# Designing a nanobody against the HscB J domain

The target is the J domain of the co-chaperone protein HscB homolog from Colwellia psychrerythraea.

Target sequence: NYFQLFNIEVSFDVDLQQLSSSYQTLQKTVHPDKFAHASEQEQRIAVQKSAQINDAYQTLKNPLQRAEYILVQ

Starting nanobody, with both chains numbered sequentially: EVQLVESGGGQVETGGSLRLSCQASGSTFSKIDMAWFRQRPGKEREFVATIWSPGDMTTYGSSVKGRFTISRDNAKSTVYLQMNSLKPEDTAVYYCYAFLDGSESWGQGTQVTVSS

In silico complex, binder last:
């Protein structure tokens, strides 16, 4: 789930600084320039992972989207 | 399903510019993550640029950073790739790529040819 992705506790109340720091760290690990020499499949996977990390971040940083996500889970 | 149509390819001299467009069919375009890939002669498709929803985060391949700019117009359901300072090694078929809800879609490609 999105909270596990950022290694934070499931909560309606989220430390936005901690969330932002986790987001930046994760994006560095999935978008290294080294994938410029990787196969097409590896590059597509990196793009997909980066998109998923961004979608999760946008969801959890917004209080209404965060609450909706928690209640659906 | 997202359907993608590229346009704007053509022939241009070294140092020139082209603007590629990719129009998507979908009522929730602002939620679609978009990218450009390209396939140079004799090579696999390779990553060029991404623009994530809602449109404020971009990433570039190292070979195009500083020369290419990806942007989007959510009202027109369109992603653009502005290519400046073009080089012969930029000659390729450029593919639009979309990712939404775990599904990926590709356009048919548009040819860009950069002559010396």
């Amino acid at each position: 789930n999105y909270f596990q992705l950022f290694n934070i506790e499931v909560s309606f109340d989220v430390d936005l600084q901690q969330l932002s720091s986790s987001y930046q760290t994760l994006q560095k690990t999935v978008h290294p320039d080294k994938f410029a020499h990787a196969s097409e499949q590896e590059q597509r996977i990196a793009v997909q992972k980066s998109a998923q990390i961004n979608d999760a971040y946008q969801t959890l940083k917004n209080p209404l989207q965060r609450a909706e996500y928690i209640l659906v889970q | 399903e997202v359907q993608l149509v590229e346009s704007g390819g053509g022939q241009v001299e070294t140092g020139g510019s082209l603007r590629l467009s990719c129009q998507a069919s979908g009522s929730t375009f602002s939620k679609i993550d978009m990218a450009w890939f390209r396939q140079r002669p004799g090579k696999e498709r390779e990553f060029v640029a991404t623009i994530w929803s809602p449109g404020d985060m971009t990433t570039y391949g190292s070979s195009v950073k500083g020369r290419f700019t990806i942007s989007r117009d959510n009202a027109k359901s369109t992603v653009y790739l502005q290519m400046n300072s073009l080089k012969p090694e930029d000659t390729a078929v450029y593919y639009c790529y979309a990712f939404l809800d775990g599904s990926e879609s590709w356009g048919q490609g548009t040819q860009v040819t950069v002559s010396s």

All structures and binding changes here are computed predictions, none confirmed by measurement.

## CDR3 and target Gln48

Step 1. Is the binder mutation Tyr97Phe at least as good as the starting design, our first incumbent?

Prediction: No, it falls far short. Tyr97 in CDR3 packs against target Arg44 and hydrogen-bonds to Gln48. Phenylalanine yields no reliable pose, which suggests that the missing hydroxyl matters.

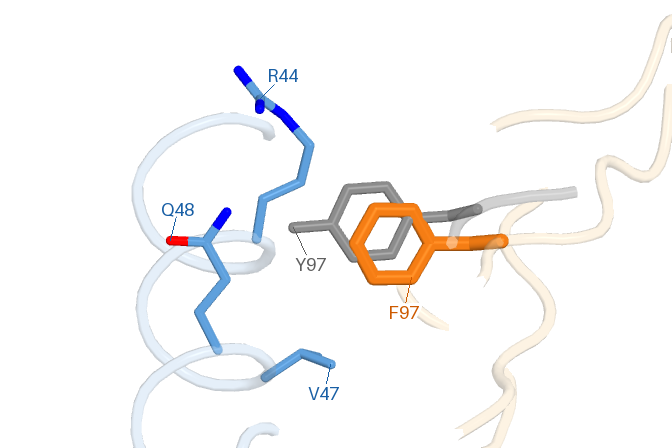
Tyr97Phe near target Arg44, Val47 and Gln48, with the old side chain gray, the new one orange and target residues blue. Throughout, dashed lines are the polar contacts of just the one model drawn; the text follows the consensus of the predictions, so the two can differ.

## CDR1 and CDR2 along the target helices

Step 2. Does Ser53Glu leave binding unchanged?

Prediction: Yes, about unchanged, so the incumbent stays. This CDR2 residue keeps its backbone hydrogen bond to target Asn54, a bond that needs no particular side chain. Binder Asp33 no longer lies close to the like-charged target Asp55, without evident benefit.

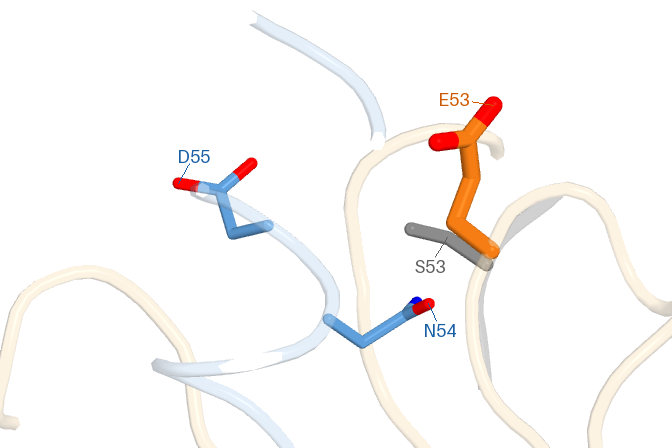
Ser53Glu beside target Asn54 and Asp55.

Step 3. Does Asp33Asn compromise binding?

Prediction: No, it improves binding and becomes the incumbent. This CDR1 residue still rests on target Ala51, but now hydrogen-bonds to target Asp55. A neutral amide of similar size probably turns repulsion between carboxylates into attraction.

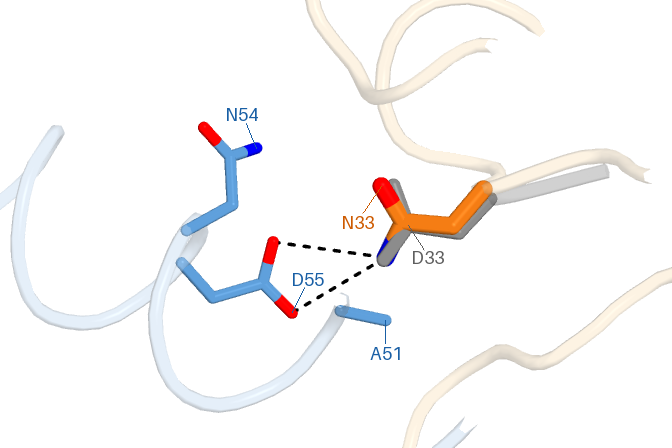
Asp33Asn with target Ala51, Asn54 and Asp55.

Step 4. Is Ala35Val/Asp56Gly better, worse or a tie?

Prediction: Worse. Position 35 in CDR1 only grazes target Val47 with either side chain, while position 56 in CDR2 gives up a faint contact with target Gln58. Binder Phe37, Phe47 and Thr50 all lose their packing on Val47. That may explain the drop, though either mutation could be responsible.

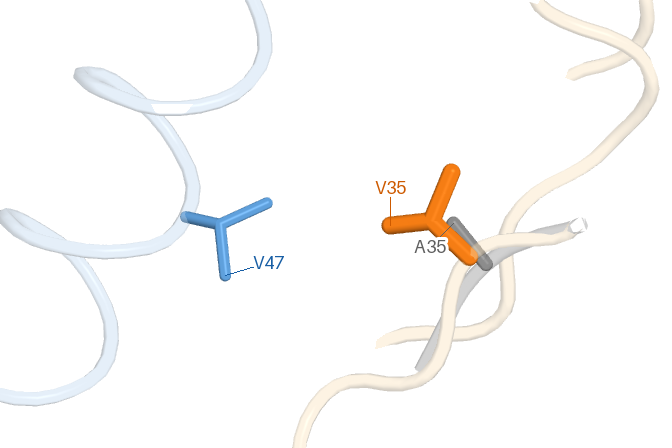
Ala35Val near target Val47, with the old binder laid onto the new pose.

Step 5. We need a binder at least as good as the incumbent. Does Met57Tyr clear that bar?

Prediction: Yes, it surpasses the incumbent and replaces it. Methionine in CDR2 lies against target Tyr23 and Gln27; tyrosine keeps only Gln27, and binder Phe47 leaves target Val47. A rigid ring may suit this surface, but the contacts do not explain the gain.

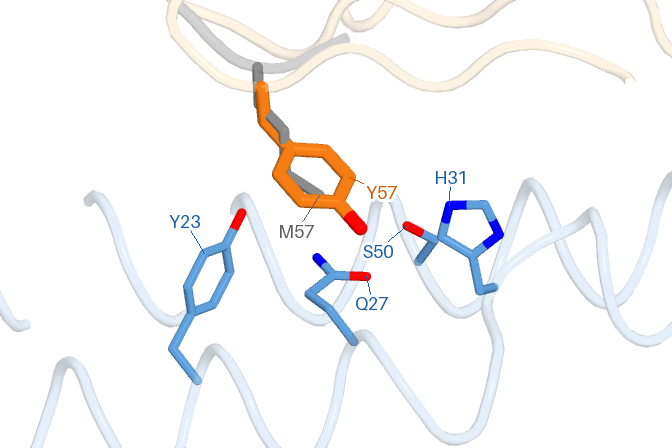
Met57Tyr near target Tyr23, Gln27 and His31.

Step 6. Is binding unaffected by Ser53Ile?

Prediction: No, it drops sharply. Packing replaces the backbone hydrogen bond to target Asn54, the pose shifts, and binder Asn33 loses target Ala51 and Asp55. Since glutamate was tolerated, branching close to the backbone or hydrophobicity is a likelier problem than size.

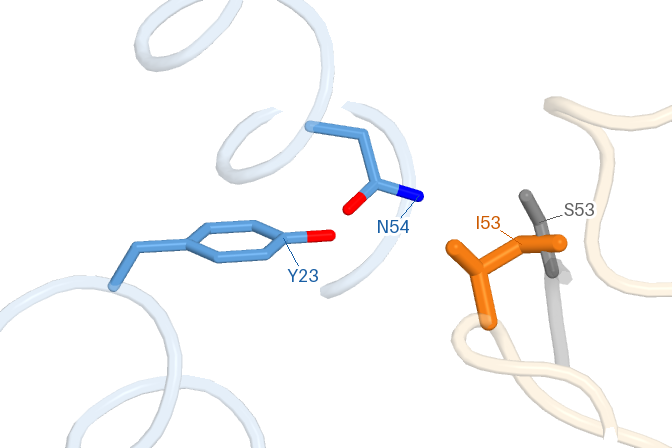
Ser53Ile near target Tyr23 and Asn54, with the old binder laid onto the new pose.

Step 7. Does Asn33Lys/Phe99Ser weaken binding?

Prediction: Yes, severely. In the incumbent, Asn33 hydrogen-bonds to target Asn54 and Asp55, while Phe99 in CDR3 covers target Gln48, Ala51 and Gln52. The variant has no dependable pose, so we cannot tell whether the long lysine, the lost ring or both are at fault.

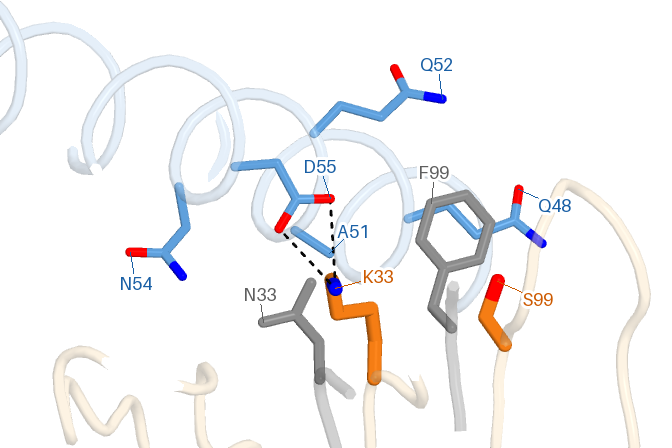
Asn33Lys/Phe99Ser near target Gln48, Ala51, Asn54 and Asp55.

Step 8. Which tag fits Asn33Ser: better, worse or tie?

Prediction: Worse, by a wide margin. Serine still touches target Ala51 but seems too short to hydrogen-bond to Asn54 and Asp55. Binder Tyr57 also leaves target Gln27. Polarity alone is apparently not enough at position 33.

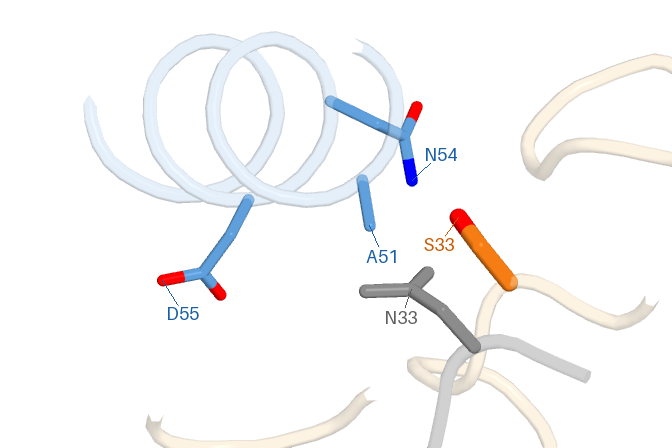
Asn33Ser with target Ala51, Asn54 and Asp55.

Step 9. Does Pro54Gln measure up to the incumbent?

Prediction: No, it falls short. Glutamine keeps this CDR2 position against target Gln58 and adds a backbone hydrogen bond to target Asn54. However, binder Asn33 loses its own bond to Asn54, and the framework loosens around target Glu40. Proline's rigidity may help hold the loop in place.

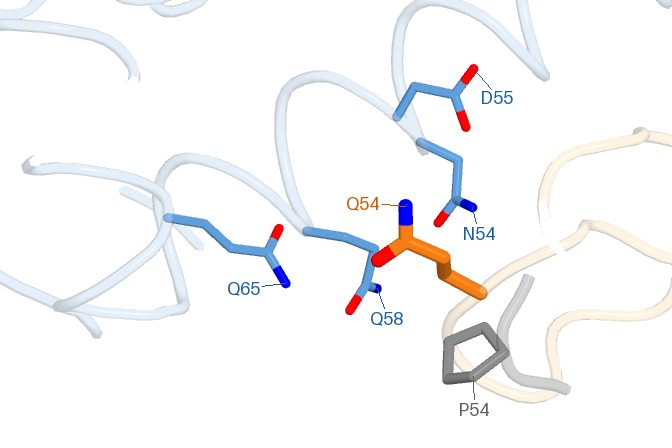
Pro54Gln beside target Asn54, Asp55 and Gln58.

Step 10. Does Tyr57Arg leave binding as it is?

Prediction: No, binding goes down. Arginine abandons target Gln27 to pack against and hydrogen-bond to Tyr23, and binder Arg45 loses its backbone bond to target Glu40. The flexible, charged chain seems a poor substitute for the ring.

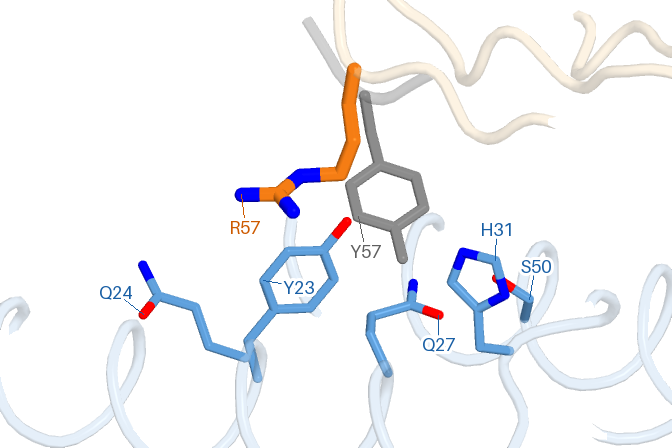
Tyr57Arg near target Tyr23, Gln24 and Gln27.

## Around target Val47 and Ala51

Step 11. Does Thr50Ser/Phe99Leu compromise binding?

Prediction: No, it is an improvement and becomes the incumbent. Position 50 in CDR2 lets go of target Val47, while Leu99 picks up Val47, keeps Gln48 and Ala51, and drops Gln52. Binder Phe47 also regains Val47. This small hydrophobic patch may be better fitted, but neither mutation can be credited alone.

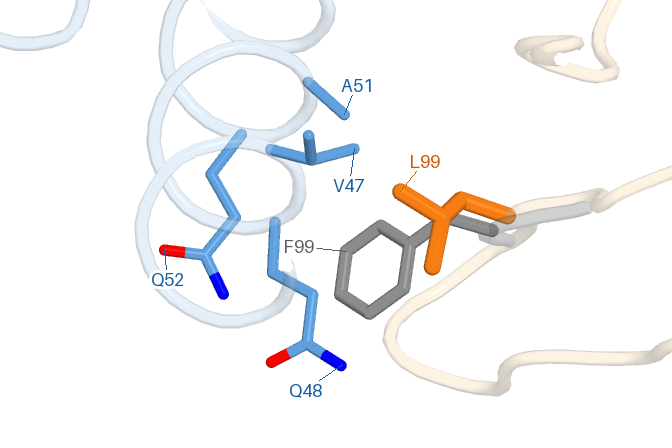
Phe99Leu with target Val47, Gln48, Ala51 and Gln52.

Step 12. Is Asp101Gly better, worse or a tie?

Prediction: A tie, and it is not carried forward. Asp101 in CDR3 has no lasting target contact, and glycine merely brushes target Asp55. The position appears peripheral.

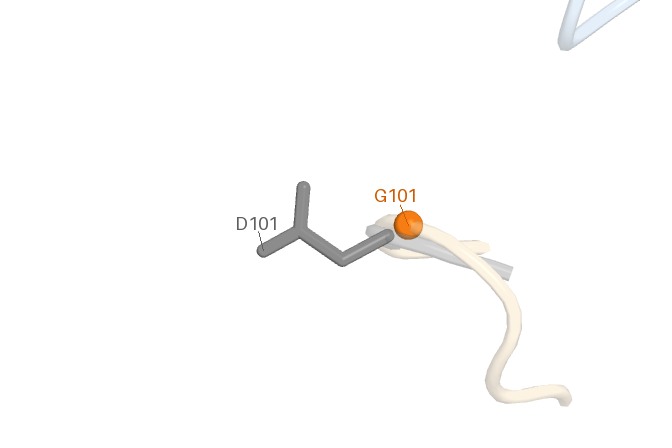
Asp101Gly, with no target residue close enough to be drawn.

## CDR2 and CDR3 across the binding face

Step 13. Does Tyr57Gly at least match the incumbent?

Prediction: No, it falls short. Removing the side chain removes the packing on target Gln27. Binder Thr59 gains contact with target His31, which apparently does not compensate.

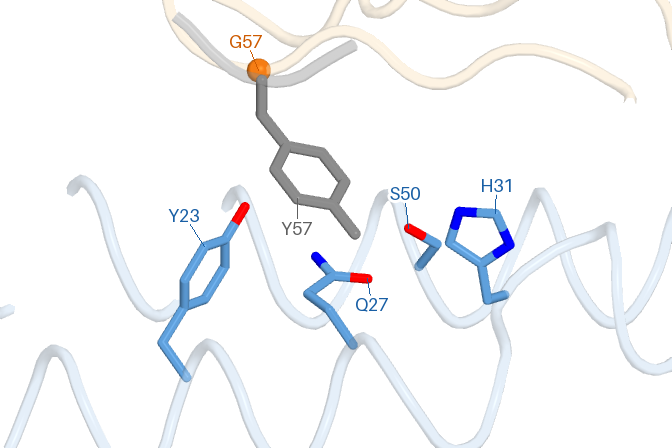
Tyr57Gly near target Tyr23, Gln27 and His31.

Step 14. Does binding hold steady with Asn33Gln/Tyr57Asn?

Prediction: No, it falls steeply. The longer Gln33 keeps target Ala51 and Asp55 but misses Asn54, while Asn57 trades target Gln27 for a hydrogen bond to Tyr23. Binder Leu99 leaves target Ala51, and binder Asp56 loses a salt bridge to target Lys61. Both mutations may contribute.

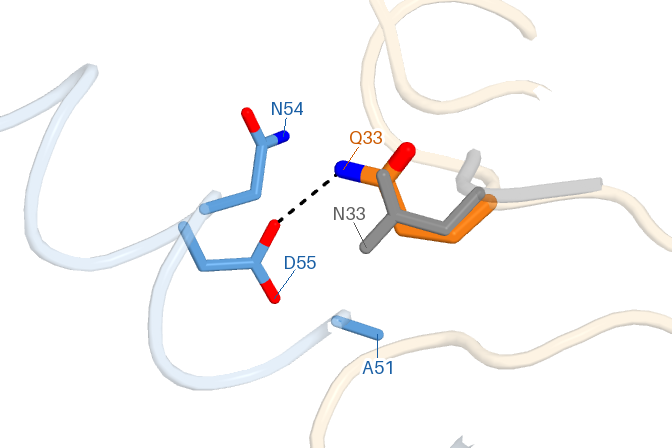
Asn33Gln with target Ala51, Asn54 and Asp55.

Step 15. Does Tyr97Asp impair binding?

Prediction: Yes, greatly. Aspartate forms a salt bridge with target Arg44 but gives up tyrosine's packing on Val47 and hydrogen bond to Gln48. Binder Glu104 loses its bond to Gln48 too. Together with step 1, this suggests the site needs a hydrogen-bonding group with tyrosine's reach.

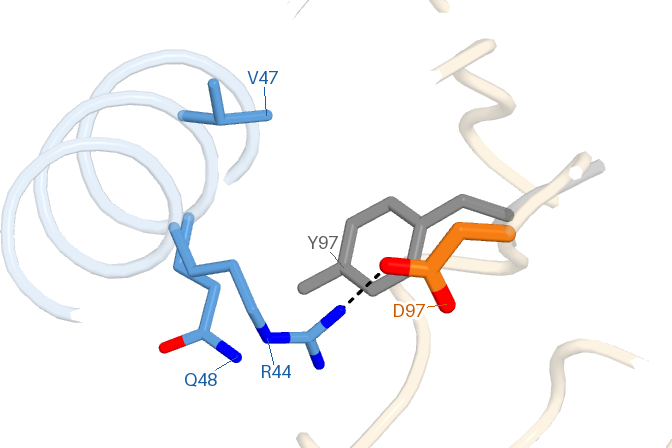
Tyr97Asp with target Arg44, Val47 and Gln48.

Step 16. How would you tag Tyr57Lys/Glu104Tyr: better, worse or tie?

Prediction: Much worse. Glu104 in CDR3 had a salt bridge to target Arg44 and a hydrogen bond to Gln48. The variant docks differently, with Tyr104 on target Gln27 and Lys57 contacting target Gln43 and the Ala38 backbone. Losing the original contacts probably unsettles the pose, though the mutations' effects cannot be separated.

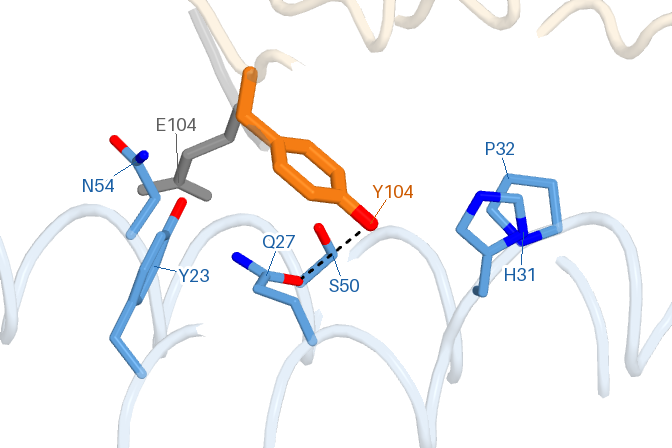
Glu104Tyr near target Tyr23, Gln27 and His31, with the old binder laid onto the new pose.

Step 17. Is Asn33Phe/Leu99Phe at least as good as the incumbent?

Prediction: No, it falls far short. Phe33 touches target Ala51 but cannot make asparagine's hydrogen bonds, and Phe99 and binder Trp52 both lose target Val47. Earlier incumbents carried Phe99, so suspicion falls on position 33, although the two rings might also crowd each other.

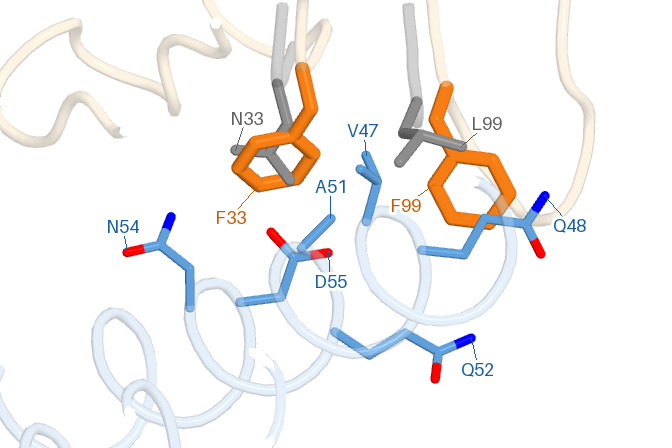
Asn33Phe/Leu99Phe near target Val47, Ala51, Asn54 and Asp55.

Step 18. Does Tyr57Ile leave binding unchanged?

Prediction: No, binding declines. Isoleucine loses target Gln27 and only skims Tyr23, Asn54 and Gln58, while binder Asn33 loses its bond to Asn54. Hydrophobicity seems insufficient here without tyrosine's shape.

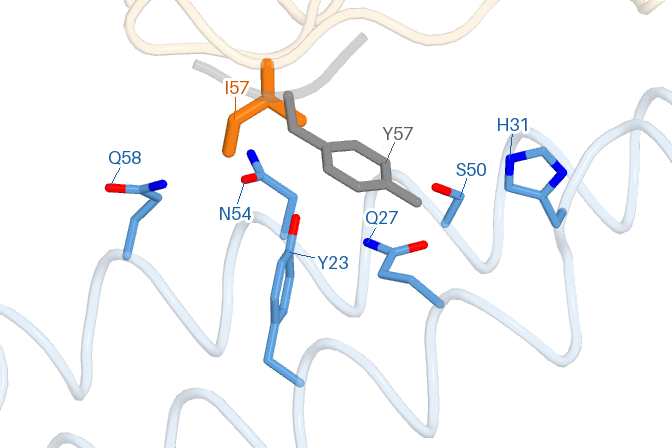
Tyr57Ile near target Tyr23, Gln27, Asn54 and Gln58.

Step 19. Does Leu99Tyr/Glu104Gly compromise binding?

Prediction: Yes, it does. Tyr99 gains packing and a hydrogen bond at target Gln52 but leaves Val47, while Gly104 forfeits the links to target Arg44 and Gln48. The new bond apparently cannot offset these losses, and neither mutation is isolated.

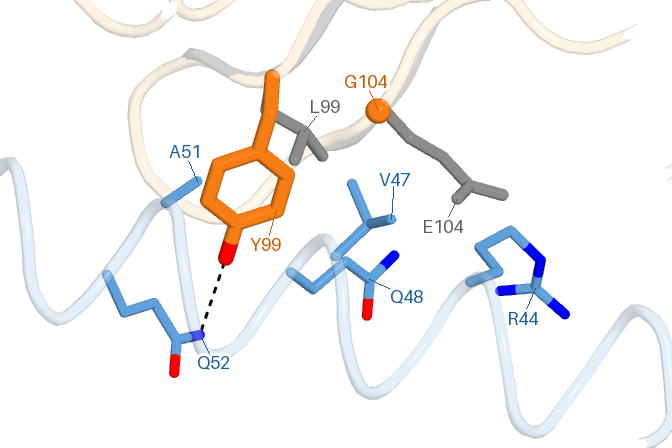
Leu99Tyr/Glu104Gly near target Arg44, Val47, Gln48 and Gln52.

## What this target wants

The best design is the incumbent from step 11, carrying Asp33Asn/Thr50Ser/Met57Tyr/Phe99Leu. It is predicted to bind far better than the start, with a confidently modelled interface.

Final sequence: EVQLVESGGGQVETGGSLRLSCQASGSTFSKINMAWFRQRPGKEREFVASIWSPGDYTTYGSSVKGRFTISRDNAKSTVYLQMNSLKPEDTAVYYCYALLDGSESWGQGTQVTVSS

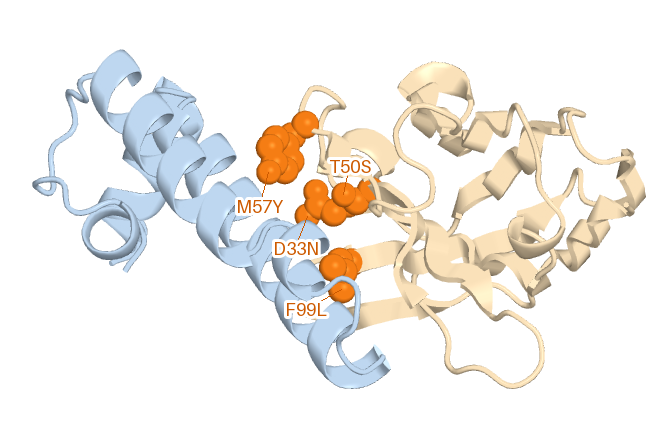
The whole final complex, with the target pale blue, the binder pale orange and side chains that differ from the start as orange spheres.

The predictions favor asparagine at binder position 33, a neutral amide sized to hydrogen-bond to target Asn54 and Asp55. They favor tyrosine at 97, bonding to target Gln48, and at 57, resting on target Gln27. CDR2 does best with proline at 54 and a residue at 53 that preserves the backbone bond to target Asn54.

With less certainty, because these positions changed only in pairs of mutations, they favor Leu99 over target Val47 and Ala51, accompanied by Ser50, and acidic Glu104 facing target Arg44. Binder Phe47 and Trp52 also cover Val47, Phe37 and Trp106 pack on Arg44, and Arg45 pairs with target Glu40, but these were never mutated.

The predictions argue against an acid or a shortened side chain at 33, isoleucine at 53, and replacing either tyrosine. Above all, avoid giving up established contacts for a new hydrogen bond or salt bridge, a trade that repeatedly accompanies weaker predicted binding.